# Reading an Interface Through Its Mutations: A Three-Helix Minibinder Against FabG

The target is the bacterial 3-oxoacyl-[acyl-carrier-protein] reductase FabG, an enzyme of fatty acid synthesis. The binder is a minibinder of 64 residues. Every structure described here is a model, and every binding outcome is a prediction derived from such models; nothing was measured.

Target sequence: MEDLKGKFVLVTGASTGIGASAARAFAAHGANVAVHYNRSEGKAEAVAQAVRAHGVQAMTVAADVADSDAVDAAVARVLDTFGRIDVLINNAGSLVRRTPFTEVTDAYFDEVINVNARSVVAFSRAVVPAMRRQGGGAIVNVTSIAARHGGGPGALIYAASKGFVSTLTRGMAKELMPDRIRVNAVSPGVIMTPFHEQFSTEAQIEAFRQSIPMGRLGEPDECAGAFLYLASETLASYVTGQIIEVNGGQLMV

Starting binder sequence: SLSEEEAYQAHLAEIYEQLDEAIKNGASYKEINEIIEQAVDEDDDDDLNPEADILLAKYEQERR

The predicted pose of the binder on its target:
Amino acid sequence: MEDLKGKFVLVTGASTGIGASAARAFAAHGANVAVHYNRSEGKAEAVAQAVRAHGVQAMTVAADVADSDAVDAAVARVLDTFGRIDVLINNAGSLVRRTPFTEVTDAYFDEVINVNARSVVAFSRAVVPAMRRQGGGAIVNVTSIAARHGGGPGALIYAASKGFVSTLTRGMAKELMPDRIRVNAVSPGVIMTPFHEQFSTEAQIEAFRQSIPMGRLGEPDECAGAFLYLASETLASYVTGQIIEVNGGQLMV
Amino acid sequence: SLSEEEAYQAHLAEIYEQLDEAIKNGASYKEINEIIEQAVDEDDDDDLNPEADILLAKYEQERR
């Protein structure tokens, strides 16, 4: 991953979880990282400090991802500070809330779509002109195993939004290839939270343990290799339009 | 601080127990959402929805 050294990476939803792990992993390989967050400024700054501890640059940037004007301003601020964006990790997302299908309102539908689907379009649209001027780049979207199986209970619209991102990844890969921009995705399965890392019990995770061939949940850091690989021009130069499943064997496609 | 992090983790553990009991007893999605909202500080990335998925699958499997 030596080709990541000195690159400039924007990670959305990077204050916790998979996004924070990705930010730290890029920093460990010599990349400079912009840590996007919505409201958790303290957590985002802690991630930025962890990034700086690797001897690289870090910044934080706030935006509600459902507000495309805020997204545009956030990307402009990253470009003003870093001068370039070589890699975009579209990780921000939310289940929002569990909703029975017959109770899905247009407002709830819009909320889920704007957070999980339109935000990927908005960030990517804002970043692509800079990547075009730079002569290329890499975009990695975050989908979900839910895009394949339709989601957990009450999560239908969320699952559909991740299906949208799956198809968007393929379409963007084709359209942006003349710009030398590769577009791929990581599809996480069930990933352990900090709570599980401290207080794991047999009864609390048994159902997933039985349904997952590896017999355990994934850790946030276990998605990092897929992000690094897909971002690497040296290792992934012939990889575009692809979705890497990181799910312990829970689903095979 | 470590003391603040420990208090936060104790708070999450308490809410998790409420979530487990509620799902075991057939809680509605509204009830589940309300319990999870108690765990969320200010960022959607820091919630108990993965735990709820585990519990829902567990108790659905046990009813078969």
């Amino acid at each position: 991953m030596e080709d990541l050294k000195g690159k400039f990476v924007l990670v959305t939803g990077a204050s916790t979880g998979i996004g924070a792990s990705a930010a730290r992993a890029f920093a460990a390989h010599g990349a400079n990282v912009a840590v996007h967050y919505n409201r958790s400024e303290g957590k985002a700054e802690a991630v930025a400090q962890a990034v700086r501890a690797h001897g690289v640059q870090a910044m934080t940037v706030a935006a509600d991802v459902a507000d495309s004007d805020a997204v545009d301003a956030a990307v402009a601020r990253v470009l003003d500070t870093f001068g370039r964006i070589d890699v975009l990790i579209n990780n921000a997302g939310s289940l929002v809330r569990r909703t029975p299908f017959t109770e899905v309102t247009d407002a709830y539908f819009d909320e889920v779509i704007n957070v999980n689907a339109r935000s990927v379009v908005a960030f990517s649209r804002a970043v692509v002109p800079a990547m075009r001027r730079q002569g290329g780049g890499a975009i990695v979207n975050v989908t979900s195993i839910a895009a394949r199986h339709g989601g957990g209970p009450g999560a239908l619209i969320y699952a559909a939004s991740k299906g949208f991102v799956s198809t968007l990844t393929r379409g963007m890969a084709k359209e942006l290839m003349p710009d030398r921009i590769r577009v791929n995705a990581v599809s996480p399965g069930v990933i352990m939270t900090p709570f599980h890392e401290q207080f794991s019990t047999e009864a609390q995770i048994e159902a997933f343990r039985q349904s997952i061939p590896m017999g355990r949940l994934g850790e946030p850091d276990e998605c990092a290799g897929a992000f690094l690989y897909l971002a690497s021009e040296t290792l992934a130069s012939y990889v575009t339009g692809q979705i890497i499943e990181v799910n312990g064997g829970q689903l095979m496609v | 601080s470590l003391s603040e992090e420990e208090a936060y983790q104790a708070h999450l553990a308490e809410i998790y127990e409420q979530l487990d009991e509620a799902i075991k007893n057939g809680a509605s999605y509204k009830e589940i959402n309300e319990i999870i909202e108690q765990a969320v500080d200010e960022d959607d990335d820091d919630d108990l929805n993965p735990e709820a998925d585990i519990l829902l699958a567990k108790y659905e499997q046990e009813r078969r």

The starting design was modelled as three helices. Helix 1 carried Ala13 and Tyr16, helix 2 carried Tyr29 and Asn33, and helix 3 ran from the acidic stretch around Glu42 past Lys58. How it sat on FabG was uncertain: the model settled on no reliable placement, so no contact could be assigned to any side chain. This design was the first incumbent, and each mutant was compared with the incumbent of its moment.

## Y29L

With Y29L applied, contact with the target was predicted to persist essentially unchanged, and the incumbent stayed. The mutation, in helix 2 of the binder, replaced a large aromatic ring and its hydroxyl with a smaller aliphatic side chain. Neither the old nor the new residue had a dependable position against FabG, so the contacts could not say why the exchange was tolerated.

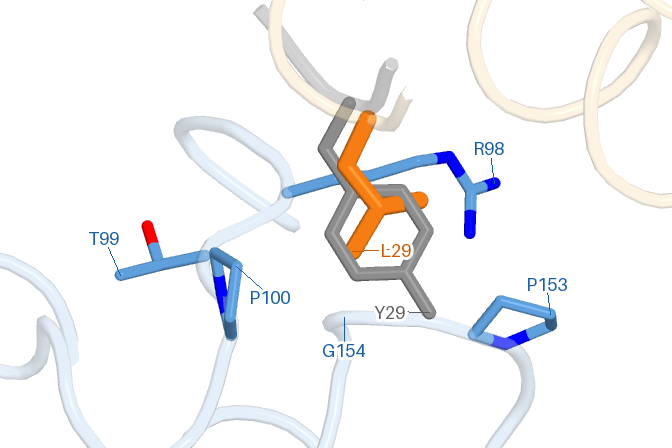
Close-up of Y29L, with the old side chain in gray, the new one in orange, and the target's Arg98, Thr99, Pro100, Pro153 and Gly154 in blue. In every panel, a dashed line is a polar contact in that particular model; a bond that most other predictions lack is treated as absent in the text.

## A13K/K58I

Set against the incumbent, the A13K/K58I mutant was predicted to be worse, and it was dropped. A13K put a long, positively charged side chain on helix 1; K58I removed one from helix 3 and left a hydrophobic residue. The model placed neither site reliably before or after, so the loss could not be assigned to either mutation.

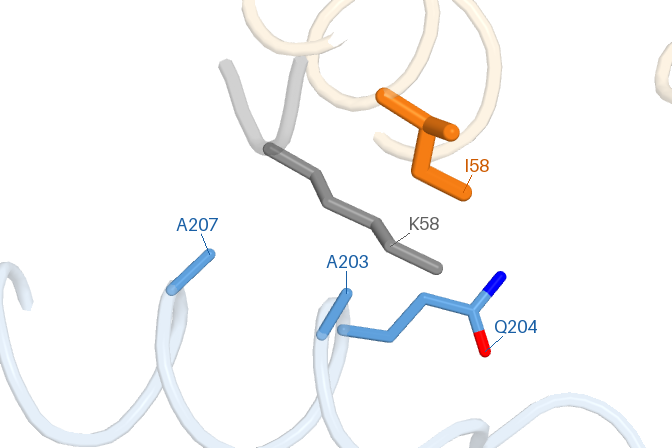
Close-up of K58I, with the target's Ala203, Gln204 and Ala207.

## Y29L/L56W/K58I

This triple mutation probably impaired binding, according to the prediction, and the incumbent was kept. Y29L had been neutral alone, which turns attention to the helix 3 changes: L56W, a gain in size and aromaticity, and K58I, a loss of charge. The two were not separated, however, and the uncertain pose offered no contacts to decide between them.

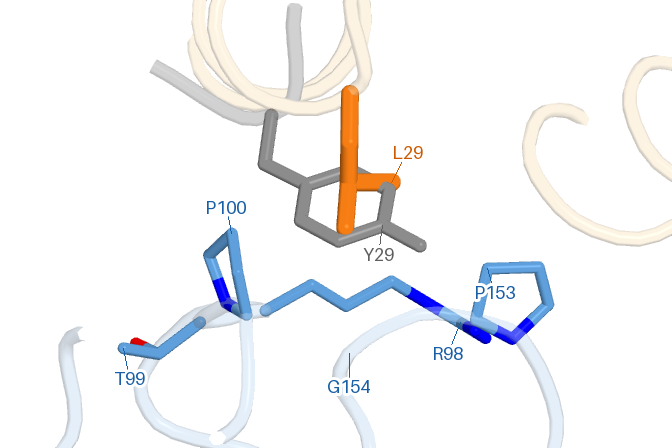
Close-up of Y29L, with the target's Arg98, Thr99, Pro100, Pro153 and Gly154.

## N33D

The predicted affinity of the N33D mutant trailed that of the incumbent, which therefore remained. Asn33 lay in helix 2, and aspartate is nearly the same size, so the main change was a neutral amide becoming a negatively charged carboxylate. That added charge may have been unwelcome, but with no trustworthy contacts on either side of the change, this is only an inference.

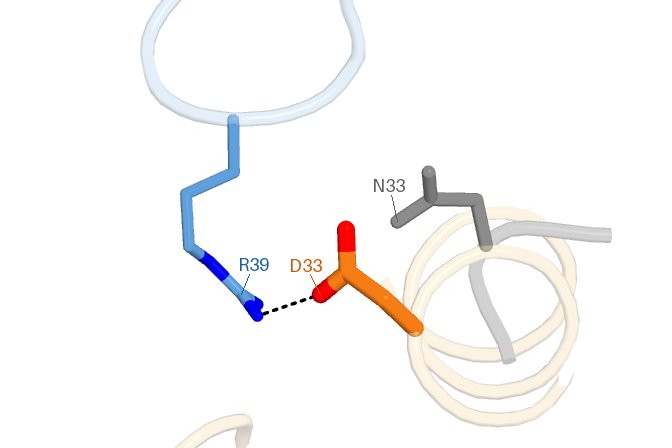
Close-up of N33D, with the old binder laid onto the new pose and the target's Arg39.

## Q9S/E51Q

The Q9S/E51Q mutant was predicted to bind about as strongly as the incumbent, and was not carried forward. Q9S shortened a polar side chain on helix 1. E51Q removed a negative charge from helix 3 while keeping the residue's size and its capacity for hydrogen bonding. That conservation may explain the tolerance at position 51, although the pose was too uncertain to show what either residue touched.

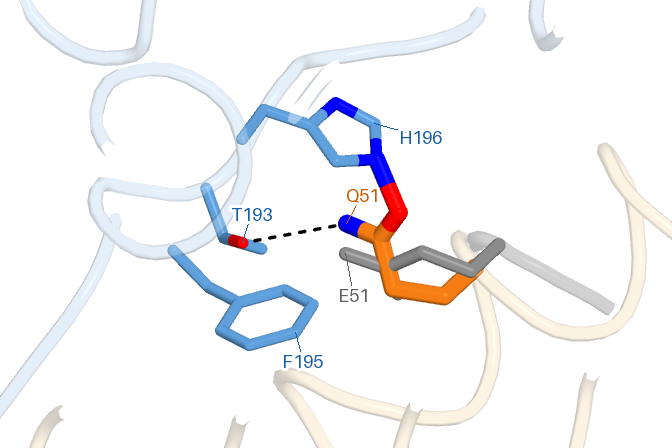
Close-up of E51Q, with the target's Thr193, Phe195 and His196.

## L55M

With L55M applied, contact with the target was predicted to weaken, and the incumbent stood. Both residues are hydrophobic and similar in size, but methionine is unbranched and more flexible. The mutation lay in helix 3, where no confident contact with FabG was seen for either side chain. The contacts therefore left the result unexplained.

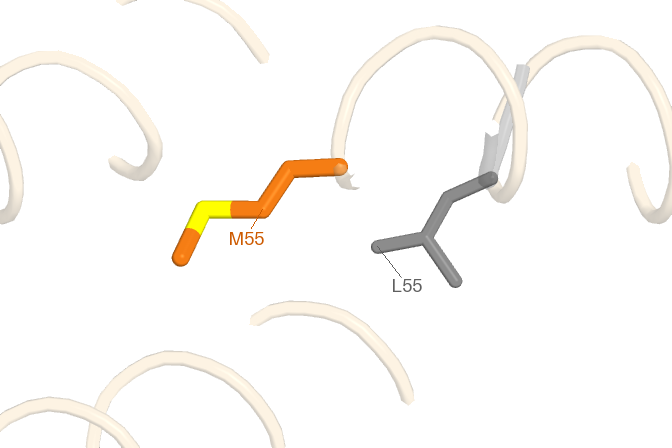
Close-up of L55M, with the old binder laid onto the new pose and no target residue close enough to be drawn.

## Y16N/E42Y/D45A

Compared with the incumbent, the Y16N/E42Y/D45A mutant was predicted to be worse, and it was set aside. Y16N took an aromatic ring from helix 1. At the start of helix 3, E42Y replaced an acid with an aromatic residue, and D45A cut another acid back to a methyl group. The mutant thus lost two negative charges, a possible handicap, but the unreliable pose gave no means of ranking the three changes.

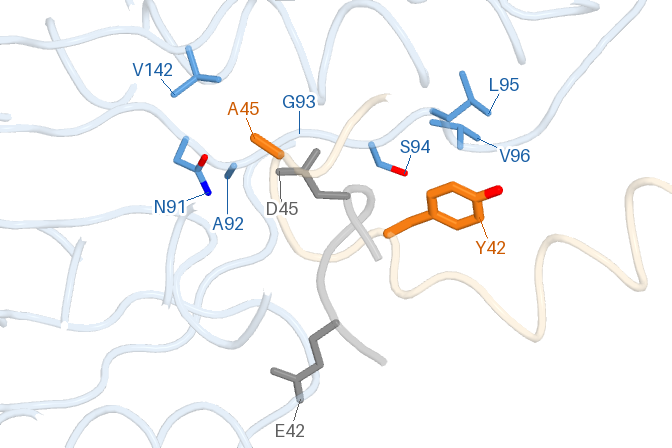
Close-up of E42Y and D45A, with the old binder laid onto the new pose and the target's Asn91, Ala92, Gly93, Ser94, Leu95, Val96 and Val142.

## Y29F

Y29F probably impaired binding, by the prediction, and the incumbent was retained. Phenylalanine keeps the ring of tyrosine and loses only the hydroxyl. It is tempting to blame that loss, but leucine also lacks a hydroxyl and had been tolerated here. With no dependable contacts at this position, the difference between the two mutants remained unexplained.

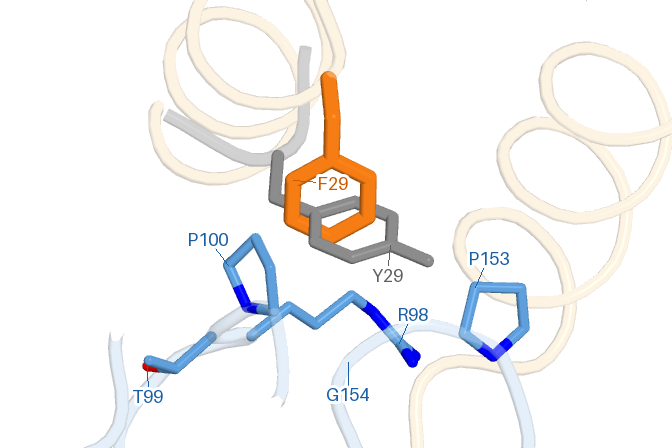
Close-up of Y29F, with the target's Arg98, Thr99, Pro100, Pro153 and Gly154.

## A13K/E42D/L56W

The predicted affinity of the A13K/E42D/L56W mutant exceeded that of the incumbent, and it became the new incumbent. It also brought the first confident contacts at these sites. Lys13, on helix 1, lay against the target's Phe199. On helix 3, Asp42 came only marginally near Asn38 and Arg39, while Trp56 rested on Arg98 and Pro153.

A broad aromatic side chain suits an arginine and a proline, which may have helped. The three mutations arrived together, though, so none can claim the gain. A13K and L56W had each featured in a losing combination before, a reminder that a mutation's value depends on its companions.

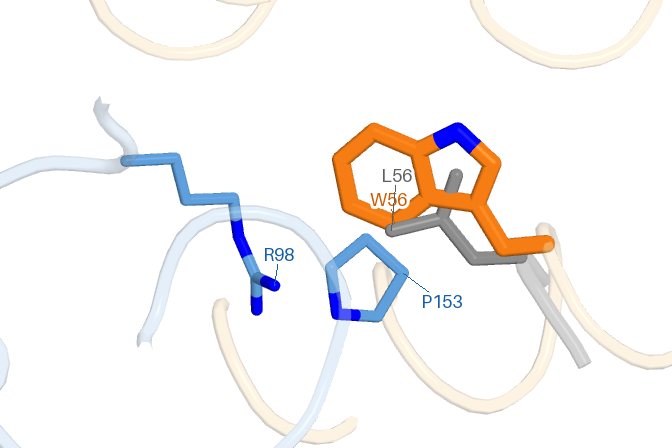
Close-up of L56W, with the target's Arg98 and Pro153.

## N49L/P50A

The N49L/P50A mutant was predicted to bind far more strongly than the incumbent, and it took over that role. Asn49, in helix 3, had touched the target's Leu95 and hydrogen-bonded to Arg98 through both its side chain and its backbone. Leu49 kept the backbone bond, gave up the side-chain one, and spread its contacts over Leu95, Val96 and Arg97. Position 50 remained peripheral: Pro50 had grazed Val190 and His196, and Ala50 grazed Leu95, Arg98 and Thr193.

The whole binder also shifted. Leu12 now met Phe199, Tyr16 met Ser200, and Asp42 hydrogen-bonded to Asn38, while Asp43 lost its contact with Asn38. Leucine's hydrophobic match to Leu95 and Val96 probably contributed, but its share cannot be separated from that of P50A.

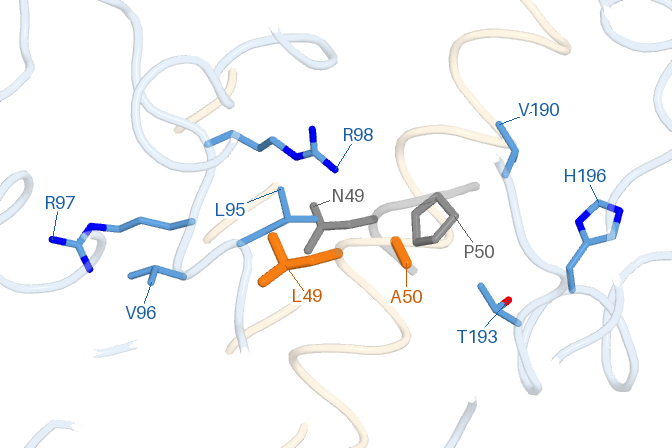
Close-up of N49L and P50A, with the target's Leu95, Val96, Arg97, Arg98, Val190, Thr193 and His196.

## D46Y/I54N

With D46Y/I54N applied, contact with the target was predicted to weaken severely, and the incumbent stayed. Asp46 had hydrogen-bonded to the target's Ser94; Tyr46 still touched that serine but without the bond. Ile54 had sat among Val190, His196, Phe208 and Leu217, and Asn54 reached only Phe208.

Helix 1 suffered too, as Leu12 lost Phe199 and Tyr16 lost Ser200. A new contact between Asp41 and Lys43 did not compensate. A short polar side chain is a poor replacement for isoleucine in a largely hydrophobic pocket, which may account for part of the damage.

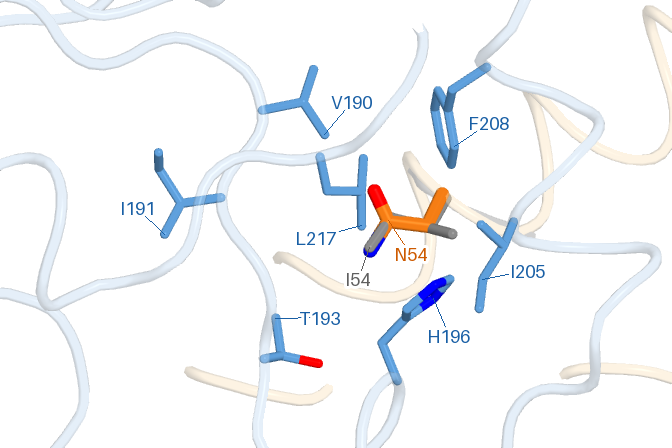
Close-up of I54N, with the target's Val190, Ile191, Thr193, His196, Ile205, Phe208 and Leu217.

## D41Q/D46L/I54Q

Measured against the incumbent, the D41Q/D46L/I54Q mutant was predicted to be far worse, and it was rejected. In the incumbent, Asp41, in the loop before helix 3, had hydrogen-bonded to the target's Ser40 and formed a salt bridge with Lys43. Asp46 had bonded to Ser94, and Ile54 had filled its place among Val190, His196, Phe208 and Leu217.

After the mutations, none of the three sites had a confident placement. Neutral glutamine cannot form a salt bridge with Lys43, which is one likely cost among several that were not separated.

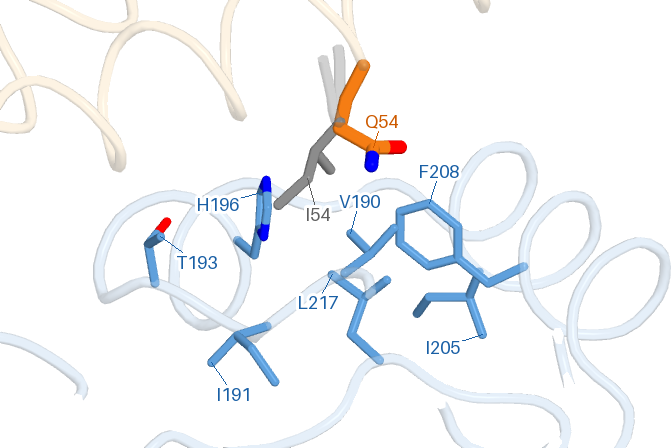
Close-up of I54Q, with the target's Val190, Ile191, Thr193, His196, Ile205, Phe208 and Leu217.

## Y29G

Y29G probably impaired binding greatly, by the prediction, and the incumbent held its place. Tyr29 had now acquired a clear role: it lay against the target's Arg98, Thr99, Pro100, Pro153 and Gly154, and its side chain hydrogen-bonded to the backbone of Gly154. Gly29 had no confident contact at all. As the only mutation, it ties the loss to this position, most simply because glycine has no side chain with which to cover that surface.

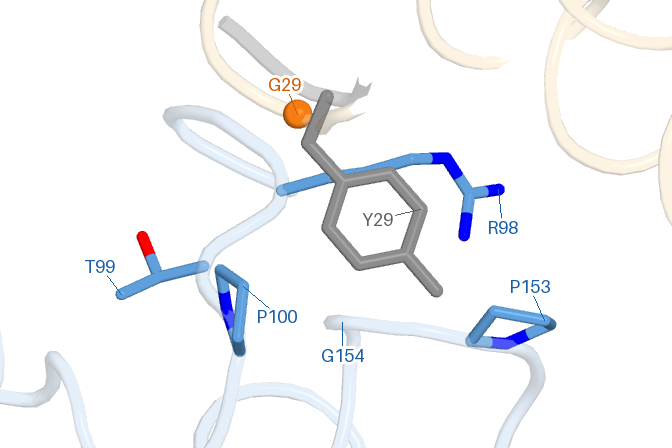
Close-up of Y29G, with the target's Arg98, Thr99, Pro100, Pro153 and Gly154.

## I54Q/Q61E

The predicted affinity of the I54Q/Q61E mutant trailed that of the incumbent, which was kept. Gln54 still touched Val190, His196, Phe208 and Leu217, and even added a hydrogen bond to His196. Near the end of helix 3, Gln61 had contacted the target's Glu206 and Ala207; Glu61 kept only Ala207.

Elsewhere, Leu12 lost Phe199, Tyr16 lost Ser200, and Asp44 lost Phe195. Burying a polar amide beside hydrophobic residues may have cost more than the new bond returned, though Q61E could share the blame.

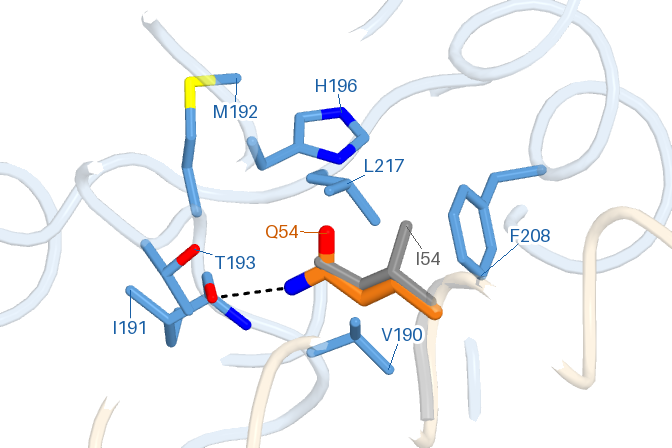
Close-up of I54Q, with the target's Val190, Ile191, Met192, Thr193, His196, Phe208 and Leu217.

## K58I

The K58I mutant was predicted to bind more strongly than the incumbent, and replaced it. Lys58, in helix 3, had formed a salt bridge with the target's Glu202 and touched Ile205. Ile58 gave up that charge pairing and settled against Gln204, Ala207 and Phe208.

Nearby, Tyr59 gained a hydrogen bond to Gln204, and Gln61 gained bonds to Ser211 and to the backbone of Ala207. In exchange, Tyr8 lost its bond to Lys43, Asp46 its packing on Ser94, and Leu49 its contact with Arg97. Hydrophobic isoleucine probably suits Ala207 and Phe208 better than lysine does. The same mutation had appeared in two losing combinations on the starting design, so its benefit seems to depend on context.

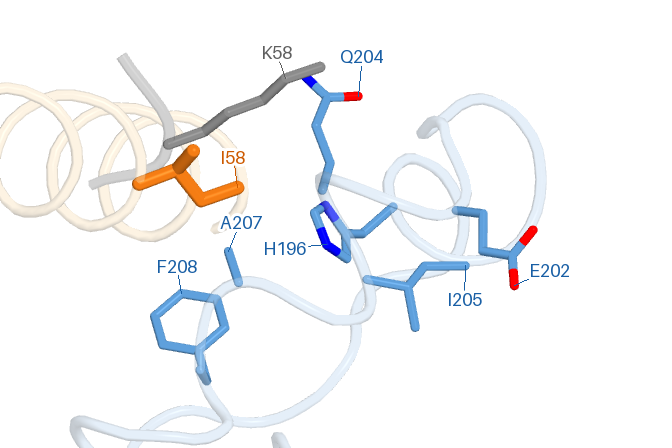
Close-up of K58I, with the target's His196, Glu202, Gln204, Ile205, Ala207 and Phe208.

## D47W/A50T

With D47W/A50T applied, contact with the target was predicted to weaken, and the incumbent was retained. Asp47 had hydrogen-bonded to the target's Thr16 and touched Pro194 and Phe195. Trp47 covered more, reaching Thr16, Gly17, Thr193, Pro194 and Phe195, but lost the bond. Thr50 made firmer contact with Thr193 than Ala50 had.

Asp43 gained a salt bridge with Lys43, and Leu49 regained Arg97. Against this, Asp42 lost its hydrogen bonds to Asn38 and to the backbone of Arg39 and Ser40. The bulk of tryptophan may have disturbed this neighboring acidic network, but the two mutations were not tested apart.

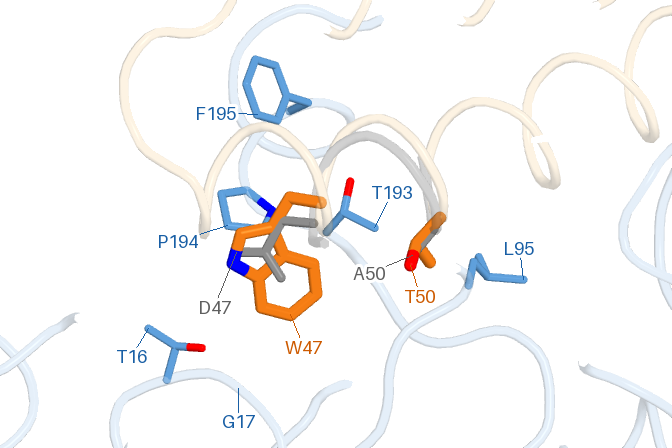
Close-up of D47W and A50T, with the target's Thr16, Gly17, Leu95, Thr193, Pro194 and Phe195.

## The best design and what this target wants

The best design was the K58I mutant, which carried A13K/E42D/N49L/P50A/L56W/K58I relative to the start and was predicted to bind far more strongly.

Best binder sequence: SLSEEEAYQAHLKEIYEQLDEAIKNGASYKEINEIIEQAVDDDDDDDLLAEADILWAIYEQERR

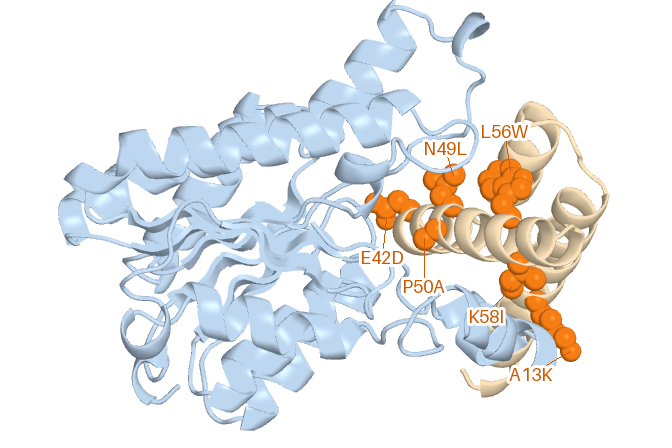
The whole complex of the best design, with the target in pale blue, the binder in pale orange, and the side chains that differ from the start as orange spheres.

The predictions favor a binder that puts most of its interface on helix 3. At its start, and in the loop before it, acids suit a polar, partly basic patch of FabG: Asp41 and Asp44 pair with Lys43, Asp42 and Asp43 bond around Ser40, Asp46 bonds to Ser94, and Asp47 to Thr16. Mutants that lost acids at 41, 46 or 47 fared worse, but always alongside other changes. Not every acid is essential, since E51Q was tolerated together with Q9S.

Further along, the needs turn hydrophobic. Position 49 favors leucine against Leu95 and Val96, and position 54 favors isoleucine among Val190, His196, Phe208 and Leu217. Asparagine and glutamine at 54 appeared only in losing mutants, though never alone. Position 58 favors isoleucine beside Ala207 and Phe208 once the rest of the interface is in place, and tryptophan at 56 fits Arg98 and Pro153.

The other helices add support. Tyr29 covers Arg98, Pro100 and Pro153, and glycine there should be avoided; the milder changes to leucine and phenylalanine were judged only on the uncertain starting pose. Asn33 bonds to the backbone of Arg98, and aspartate in its place was disfavored. On helix 1, Leu12, Lys13 and Tyr16 meet Phe199.

Above all, the predictions caution against judging a mutation by its new contacts alone: Gln54 and Trp47 both gained some, yet the mutants carrying them lost ground.